Engineer: The target is a Fic family protein from Bacteroidota, possibly just one domain of it: MFPAARFLQVSMIEFENEILNNLLDKYEKFDSVFLTDIARVHAELLYIHPFREGNGRTARLLLNLMLRKNGWEILDFTKMNEELFEKYIFAVQSASMKNYQPMIEVIELLL

The starting binder is a nanobody: QVQLVESGGGLVQPGRSLRLSCAASGYTVADYVMAWYRQAPGKQRELVASILLSGKPYYADSVKGRFTISRDNGKNTVYLQMNSLKPEDTAVYYCNVKGKDYWGQGTQVTVSS

The predicted pose of the binder on its target:
């Protein structure tokens, strides 16, 4: 359930204005604020699906850059088993309803 | 400066219980995903249990049903209750803030007849 192609520019402008522009320059601790922000960036980028290919790799790279910038180990997505992968797909879909708790849980399990 | 101090290990017979403690200073344990790991001689360190920010626990399959992770925010402490211990549980146990590369000395658990 991805946005229609002709709405892609609007979705990316909203993503920038409502999510990216509201990120903190630095997060002092790994708490619900930081987790929510990285989960929102990750899930929304995957849901908007702005590129023909490479959306997953781009979203994972951005997430890991945000983690590294704030002093955290990067996530190893190769540790994702079938059960966690199903949670991940559900988490991306949940972004359509602005429900980011499923993605927060996936990130916590991948830490 | 953050410190995590594990305690409560020891030598016990199979089938017995131990409770490990992880006392934190410099961290508020409720603000982080906390985890217990273990490392047996000659093996890689492995995740045993996590407690998420919500308080929801997760366990490795090898310990599910026998171990319980918990958090006491008033004491700023994370616990691992280990029941029905087996020789295979013999390892050094570490607590850690999940996602940080900081490891103390741990606490030794030895399960032997």
């Amino acid at each position: 359930m991805f946005p229609a192609a002709r709405f892609l520019q609007v979705s990316m402008i909203e993503f920038e204005n409502e999510i990216l522009n509201n990120l903190l320059d630095k997060y002092e601790k790994f708490d619900s604020v930081f987790l929510t922000d990285i989960a929102r960036v990750h899930a929304e980028l995957l849901y908007i699906h702005p590129f023909r290919e490479g959306n997953g790799r781009t979203a994972r790279l951005l997430l890991n850059l945000m983690l590294r910038k704030n002093g955290w180990e990067i996530l190893d997505f190769t540790k994702m088993n079938e059960e966690l992968f199903e949670k991940y797909i559900f988490a991306v879909q949940s972004a359509s309803m602005k429900n980011y708790q499923p993605m927060i849980e996936v990130i916590e399990l991948l830490l | 400066q953050v410190q995590l101090v594990e305690s409560g290990g020891g030598l016990v017979q199979p089938g017995r219980s131990l409770r490990l403690s992880c006392a934190a200073s410099g961290y508020t344990v409720a603000d982080y995903v906390m985890a217990w790991y273990r490392q047996a001689p000659g093996k890689q360190r492995e995740l045993v249990a996590s407690i998420l920010l919500s308080g929801k626990p997760y366990y490795a399959d090898s310990v599910k049903g026998r171990f319980t992770i918990s958090r006491d925010n008033g004491k700023n402490t994370v616990y691992l209750q280990m029941n029905s211990l087996k020789p295979e549980d013999t390892a050094v146990y570490y607590c850690n803030v999940k996602g940080k590369d900081y490891w103390g000395q741990g606490t030794q658990v030895t399960v032997s007849s």

How does it sit?

Analyst: All structures here are modelled, and every effect on binding is a computed judgement of the interface, not a measurement. Numbering runs sequentially along each chain, without an antibody scheme.

In CDR1, Asp31 forms a salt bridge with the target's Lys29, and Val33 rests on its Glu108 and Leu111. In CDR2, Leu52, Leu53 and Tyr58 cover the target's helical Glu108 and Leu109, while Lys56 pairs with its Glu105. In CDR3, Lys98 hydrogen-bonds to that helix's backbone, and residues 99 to 101 follow the target's Gly71 to Glu73 loop. This design is our reference until a candidate beats it.

Engineer: Is V33M an improvement over the reference?

Analyst: No, it's a predicted step backward. The binder's compact Val33 fits against the target's Glu108 and Leu111, whereas with methionine no reliable pose emerges. The longer side chain may be hard to accommodate, and valine stays.

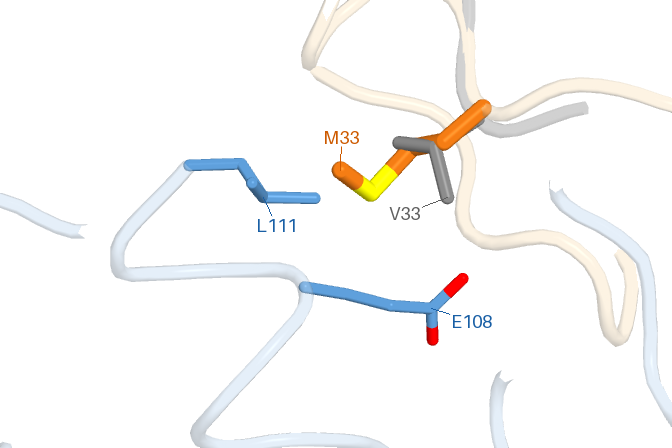
V33M beside the target's Glu108 and Leu111, with the old side chain gray, the new one orange and target residues blue. In every panel, a dashed line is a polar contact in that particular model; some don't hold up in repeat predictions, and the text doesn't count them.

Engineer: Do T28D, V33T, G99A and D101N together hurt binding?

Analyst: No, they are predicted to help, and this becomes the reference. Threonine keeps valine's shape at 33 and adds a hydrogen bond to the target's Glu108. Ala99 retains the backbone bond to the target's Glu73 and reaches its Phe30. Asn101 still lies against Glu73, but without aspartate's repelling charge. Position 28 makes no lasting contact either way. The gain comes despite losing the salt bridge to the target's Lys29, and no one edit can claim it.

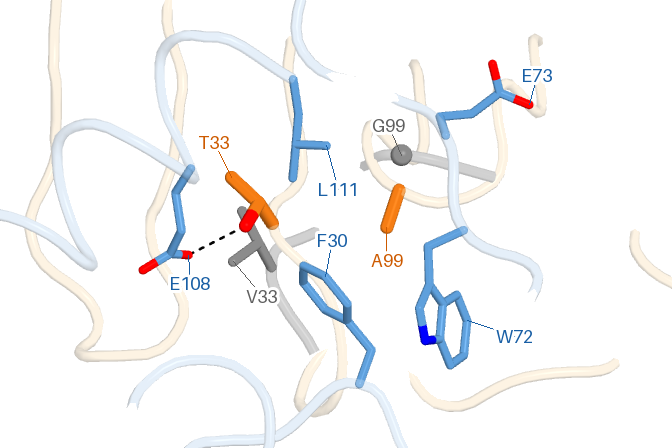
G99A and V33T with the target's Phe30, Trp72, Glu73, Glu108 and Leu111.

Engineer: Is it fair to say that T33P, L52F and L53I together outperform the reference?

Analyst: Yes, they do in the prediction, and all three carry forward. Pro33 gives up the hydrogen bond but touches both Phe30 and Glu108 on the target. Ile53 also reaches Phe30, keeping its backbone bond to Glu108. Phe52 lays a broader face over the target's Glu105, Glu108 and Leu109, which leucine already touched. Closer nonpolar packing plausibly explains the joint gain, since even glutamate offers a carbon stem to rest on.

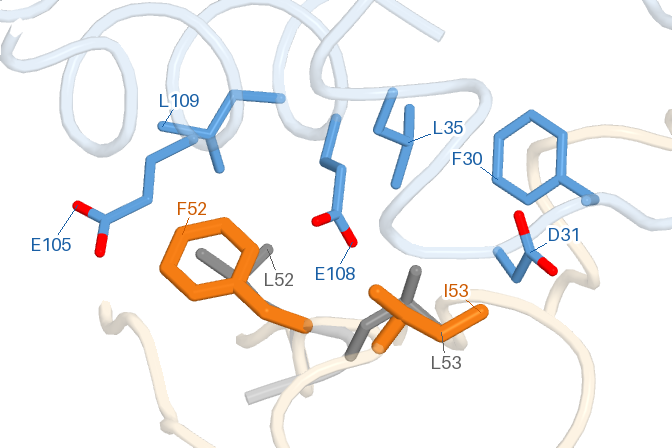
L53I and L52F with the target's Phe30, Leu35, Glu105, Glu108 and Leu109.

Engineer: Is Y58M likely to reinforce the interaction?

Analyst: No, it likely undermines it in the model. In the reference, the binder's Tyr58 hydrogen-bonds to the target's Glu83 and leans on its Lys87 and Leu109. Methionine keeps only Leu109, which suggests that the ring and hydroxyl supply something a plain hydrophobic chain cannot. Tyrosine stays.

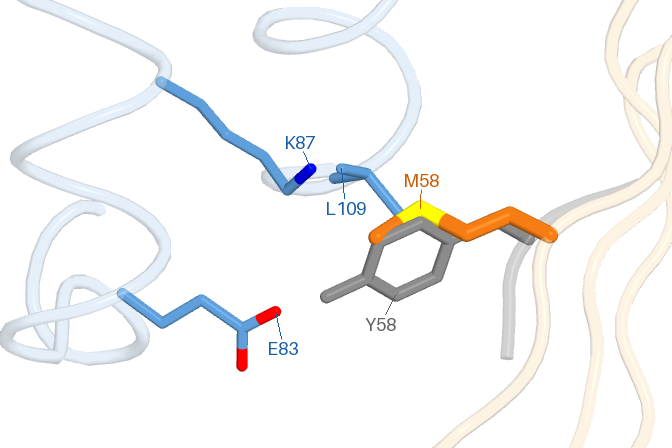
Y58M with the target's Glu83, Lys87 and Leu109.

Engineer: Does combining F52W, I53L and Y58A improve on the reference?

Analyst: No, it's a large predicted step backward, with no dependable pose. Alanine cannot make Tyr58's bond to the target's Glu83, and tryptophan may crowd the helix beneath Phe52. Leucine was tolerated at 53 earlier, so it is a weaker suspect.

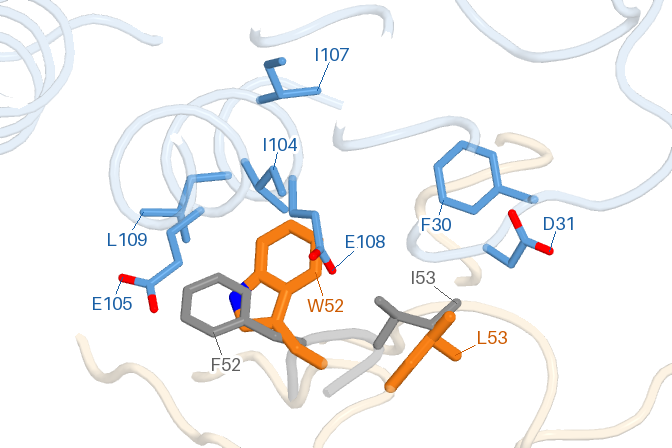
F52W and I53L laid onto the reference pose, near the target's Phe30, Glu105, Glu108 and Leu109.

Engineer: Do D31P, I53S and N101D hurt binding?

Analyst: Yes, badly by prediction, and the placement becomes uncertain. The binder's Asp31 only grazes the target here, but proline could reshape CDR1. Serine removes most of the side chain that Ile53 sets against the target's Phe30, and Asp101 restores a negative charge that previously sat near its Glu73. Any of these could contribute.

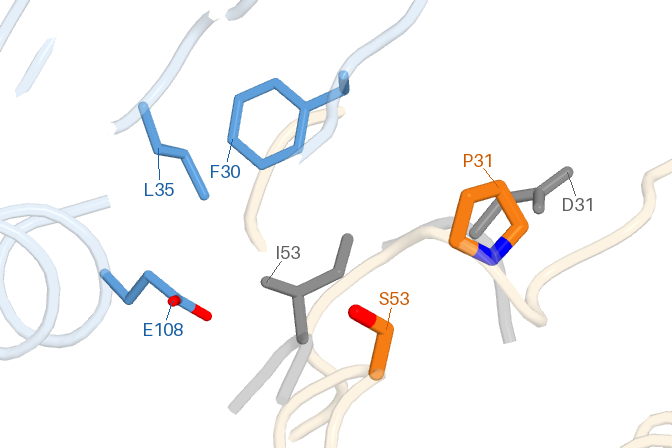
I53S and D31P laid onto the reference pose, near the target's Phe30, Leu35 and Glu108.

Engineer: Does a candidate with F52R, I53V, K56R and Y58E outperform the reference?

Analyst: No, it is expected to underperform by a wide margin, without a settled pose. Arginine might seem suited to the target's Glu105 and Glu108, but at 52 it replaces a ring that also covers Leu109. Valine shortens 53, Arg56 alters an existing salt bridge, and Glu58 would bring an acid toward the target's Glu83. Their effects can't be separated.

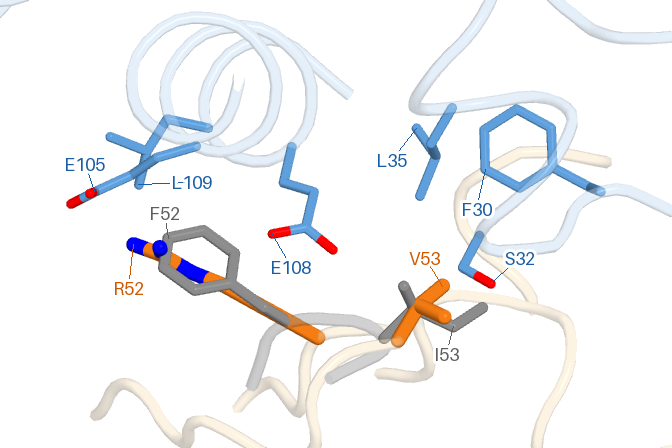
F52R and I53V with the target's Phe30, Leu35, Glu105, Glu108 and Leu109.

Engineer: Would P33K strengthen the interaction?

Analyst: No, it is predicted to weaken it severely. The binder's Pro33 nestles against the target's Phe30 and Glu108, and lysine leaves no credible pose despite that nearby acid. Taken with methionine, this suggests the spot disfavors long, flexible side chains.

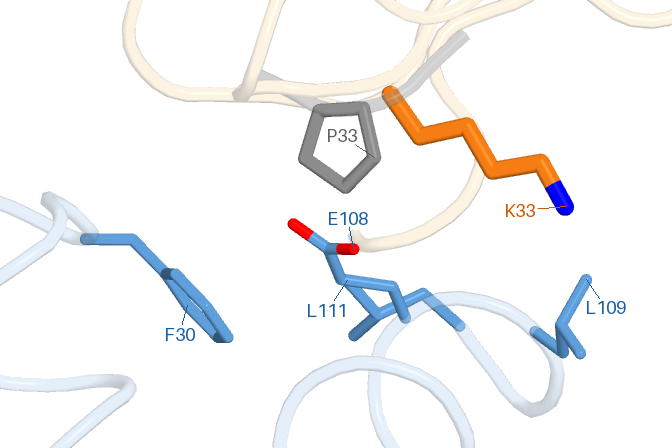
P33K with the target's Phe30, Glu108, Leu109 and Leu111.

Engineer: Is P33K an improvement when joined by Y58Q, K98W and K100F?

Analyst: No, the prediction is again far worse, with the pose unresolved. Tryptophan removes the amine with which the binder's Lys98 can bond to the backbone of the target's Glu108 and Leu109. Gln58 lacks the ring that meets the target's Lys87, and Phe100 changes the contact with its Trp72. But P33K alone causes a large drop, so we learn little about those three.

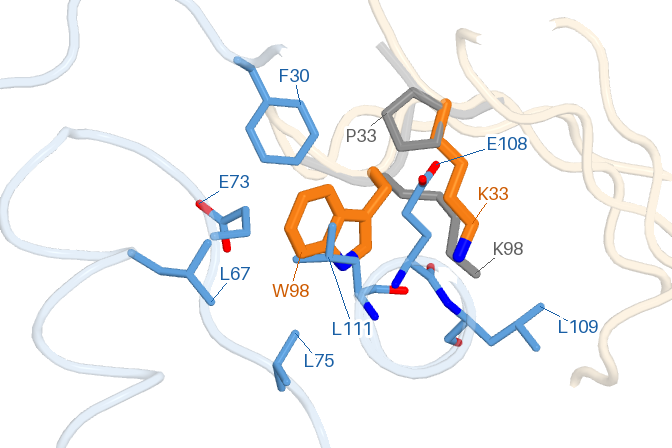
K98W and P33K laid onto the reference pose, near the target's Phe30, Glu73, Glu108, Leu109 and Leu111.

Engineer: Does K100R hurt binding?

Analyst: No, predicted binding is essentially unchanged. The binder's Lys100 lies along the target's Trp72, while arginine only brushes Trp72 and Glu73. Either long, positive side chain seems acceptable there, and the reference keeps lysine.

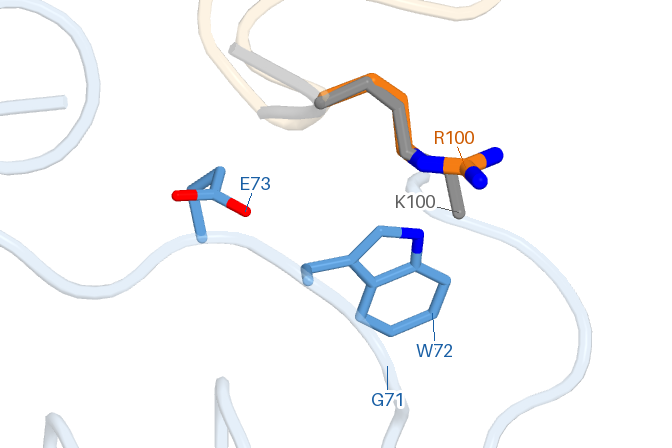
K100R with the target's Gly71, Trp72 and Glu73.

Engineer: Does Y32S outperform the reference?

Analyst: Yes, it is computed to do better and becomes the new reference. The binder's Tyr32 presses on the target's Phe30, which serine hardly reaches. The gains appear in its neighbors: Asp31 recovers the salt bridge to the target's Lys29, Pro33 reaches its Leu111, and Ile53 reaches its Leu35. Removing the bulky ring may let the loops settle closer.

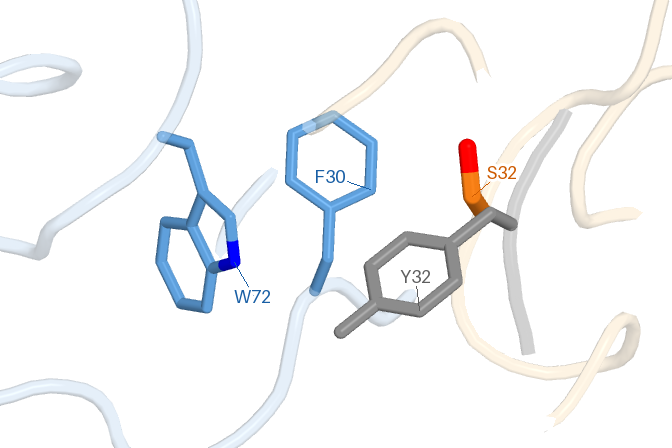
Y32S with the target's Phe30 and Trp72.

Engineer: Are S32G, F52Y and K98L likely to reinforce the interaction?

Analyst: No, they are predicted to undermine it sharply, leaving no trustworthy pose. Leucine cannot make Lys98's hydrogen bonds to the target backbone. Tyrosine adds a hydroxyl to the ring lying on the target's helix, and glycine may loosen CDR1. The lost bonds are a plausible cause, though not an isolated one.

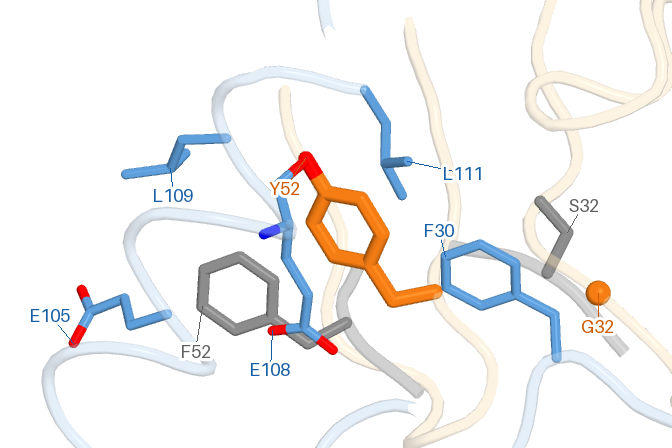
F52Y and S32G with the target's Phe30, Glu105, Glu108, Leu109 and Leu111.

Engineer: Do P33R, S50N, F52G and Y58W make a better binder?

Analyst: No, the model puts this far behind and cannot place it firmly. Arginine is another long chain at 33, glycine strips away Phe52's packing, and tryptophan lacks the hydroxyl that Tyr58 offers the target's Glu83. The binder's Ser50 only skims the target's Leu109, so contacts say little about that edit.

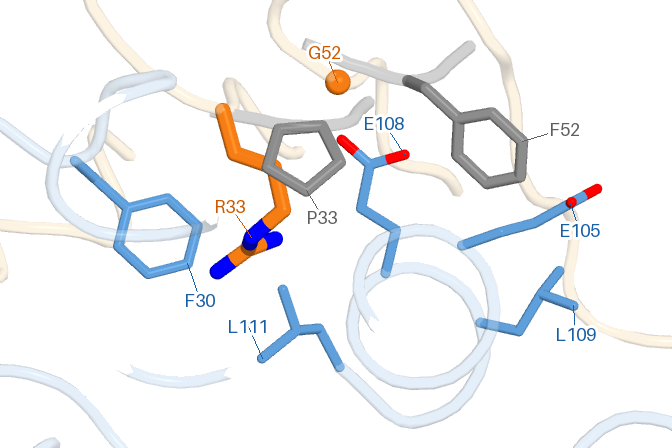
P33R and F52G with the target's Phe30, Glu105, Glu108, Leu109 and Leu111.

Engineer: Is binding harmed by S50N, F52E, I53L and K98P?

Analyst: Yes, heavily in the prediction, with no convincing pose. Glu52 would put a negative charge against the target's Glu105 and Glu108, and proline removes Lys98's hydrogen bonds while constraining CDR3. The edits at 50 and 53 are milder chemically, but their share is unknown.

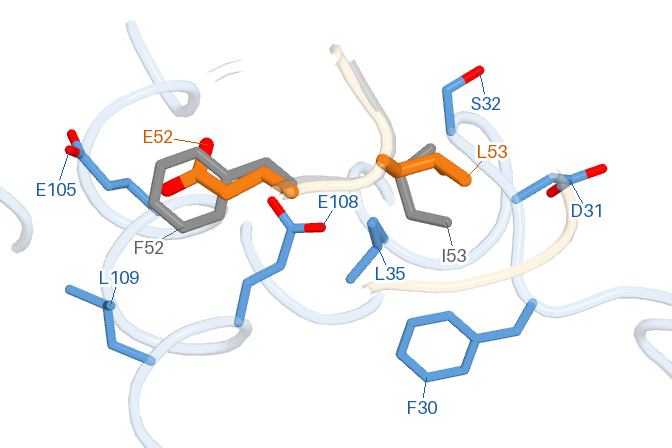
I53L and F52E with the target's Phe30, Leu35, Glu105, Glu108 and Leu109.

Engineer: Does the candidate with D31P, S32Y, P33Y and F52L beat the reference?

Analyst: No, it is predicted to fall well short, though it keeps a pose. Pro31 loses the salt bridge to the target's Lys29. Tyr32 returns to the target's Phe30, while Tyr33 loses that contact, and Leu52 touches only its Glu108. The binder's Tyr58 switches from the target's Glu83 to Glu105, and framework Tyr37 loses its bond to the target's Lys79, which now lies near the like-charged Lys98. The whole interface appears to shift.

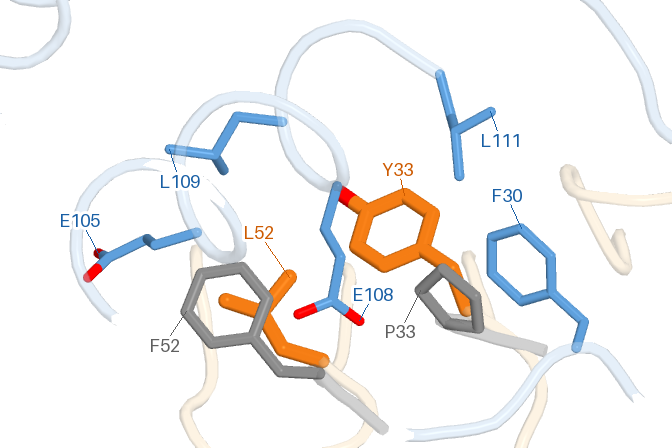
P33Y and F52L with the target's Phe30, Glu105, Glu108, Leu109 and Leu111.

Engineer: Is A99V likely to tighten the interaction?

Analyst: No, the model leaves it about as it is. Valine keeps alanine's contact with the target's Phe30 and backbone bond to its Glu73. It also reaches the target's Trp72, and the binder's Lys98 gains a bond to the backbone of Leu111. The contacts don't explain why this brings no benefit, and alanine stays.

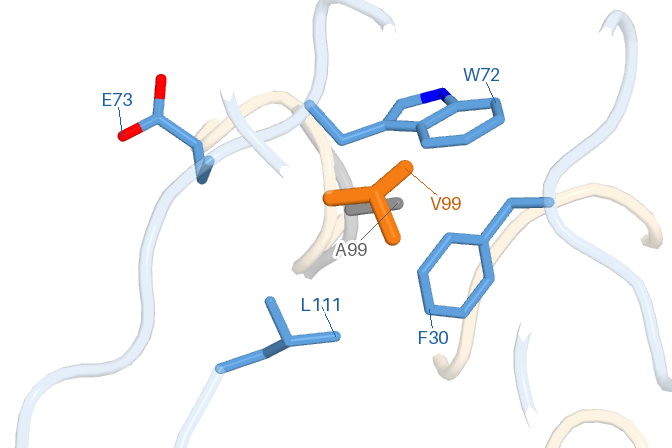
A99V with the target's Phe30, Trp72, Glu73 and Leu111.

Engineer: Are D31S, P33A, F52T and K98R an improvement?

Analyst: No, they are a major predicted setback, with no well-defined pose. Serine cannot form the salt bridge to the target's Lys29, and alanine and threonine shrink the surface packed around its Glu108. Arginine keeps the charge at 98 with a different shape, but can't be judged separately.

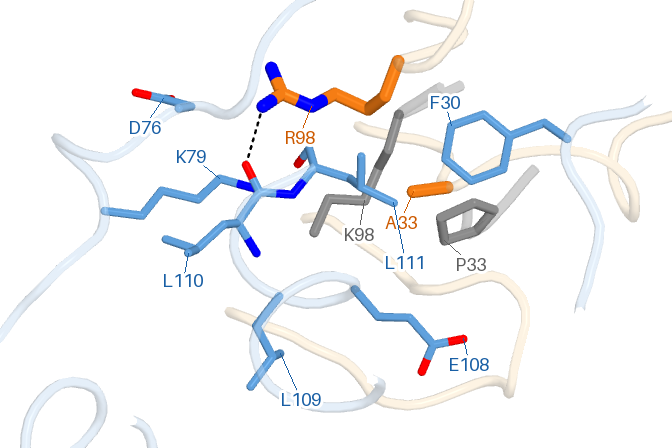
K98R and P33A with the target's Phe30, Lys79, Glu108, Leu109 and Leu111.

Engineer: Which design comes out best overall?

Analyst: The reference established by Y32S, which differs from the start by T28D, Y32S, V33P, L52F, L53I, G99A and D101N: QVQLVESGGGLVQPGRSLRLSCAASGYDVADSPMAWYRQAPGKQRELVASIFISGKPYYADSVKGRFTISRDNGKNTVYLQMNSLKPEDTAVYYCNVKAKNYWGQGTQVTVSS

It is predicted to bind far better than the starting design, with a confidently modelled interface.

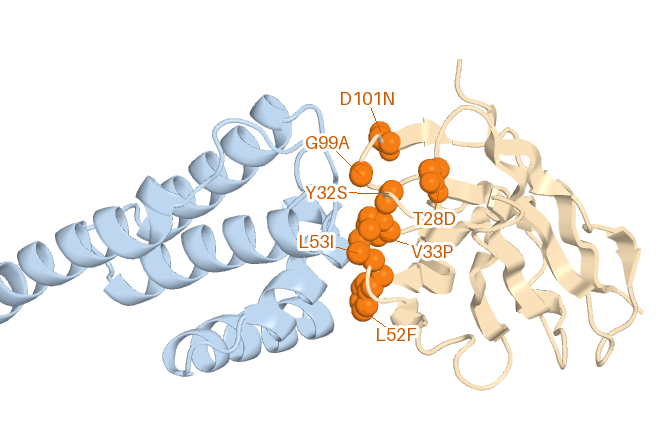
The whole final complex, with the target pale blue, the binder pale orange and side chains that differ from the start as orange spheres.

Engineer: So what does this target want from a binder?

Analyst: The predictions favor nonpolar cover over the target's Phe30, Glu108, Leu109 and Leu111, supplied by a compact Pro33, an aromatic Phe52 and a branched Ile53. Beside them, small serine does better than tyrosine at the binder's position 32.

Polar contacts surround that core: the binder's Asp31 to the target's Lys29, Tyr37 to Lys79, Lys56 to Glu105, Tyr58 to Glu83, and Lys98 to the backbone of Glu108 and Leu109. Along the target's Trp72 and Glu73, the binder can have alanine or valine at 99 and lysine or arginine at 100, with neutral asparagine retained at 101.

Single edits argue against methionine or lysine at 33 and against trading Tyr58 for methionine. Replacing Phe52 or Lys98, or placing acids opposite the target's glutamates, also looks unfavorable in the predictions, though that evidence comes only from combined edits.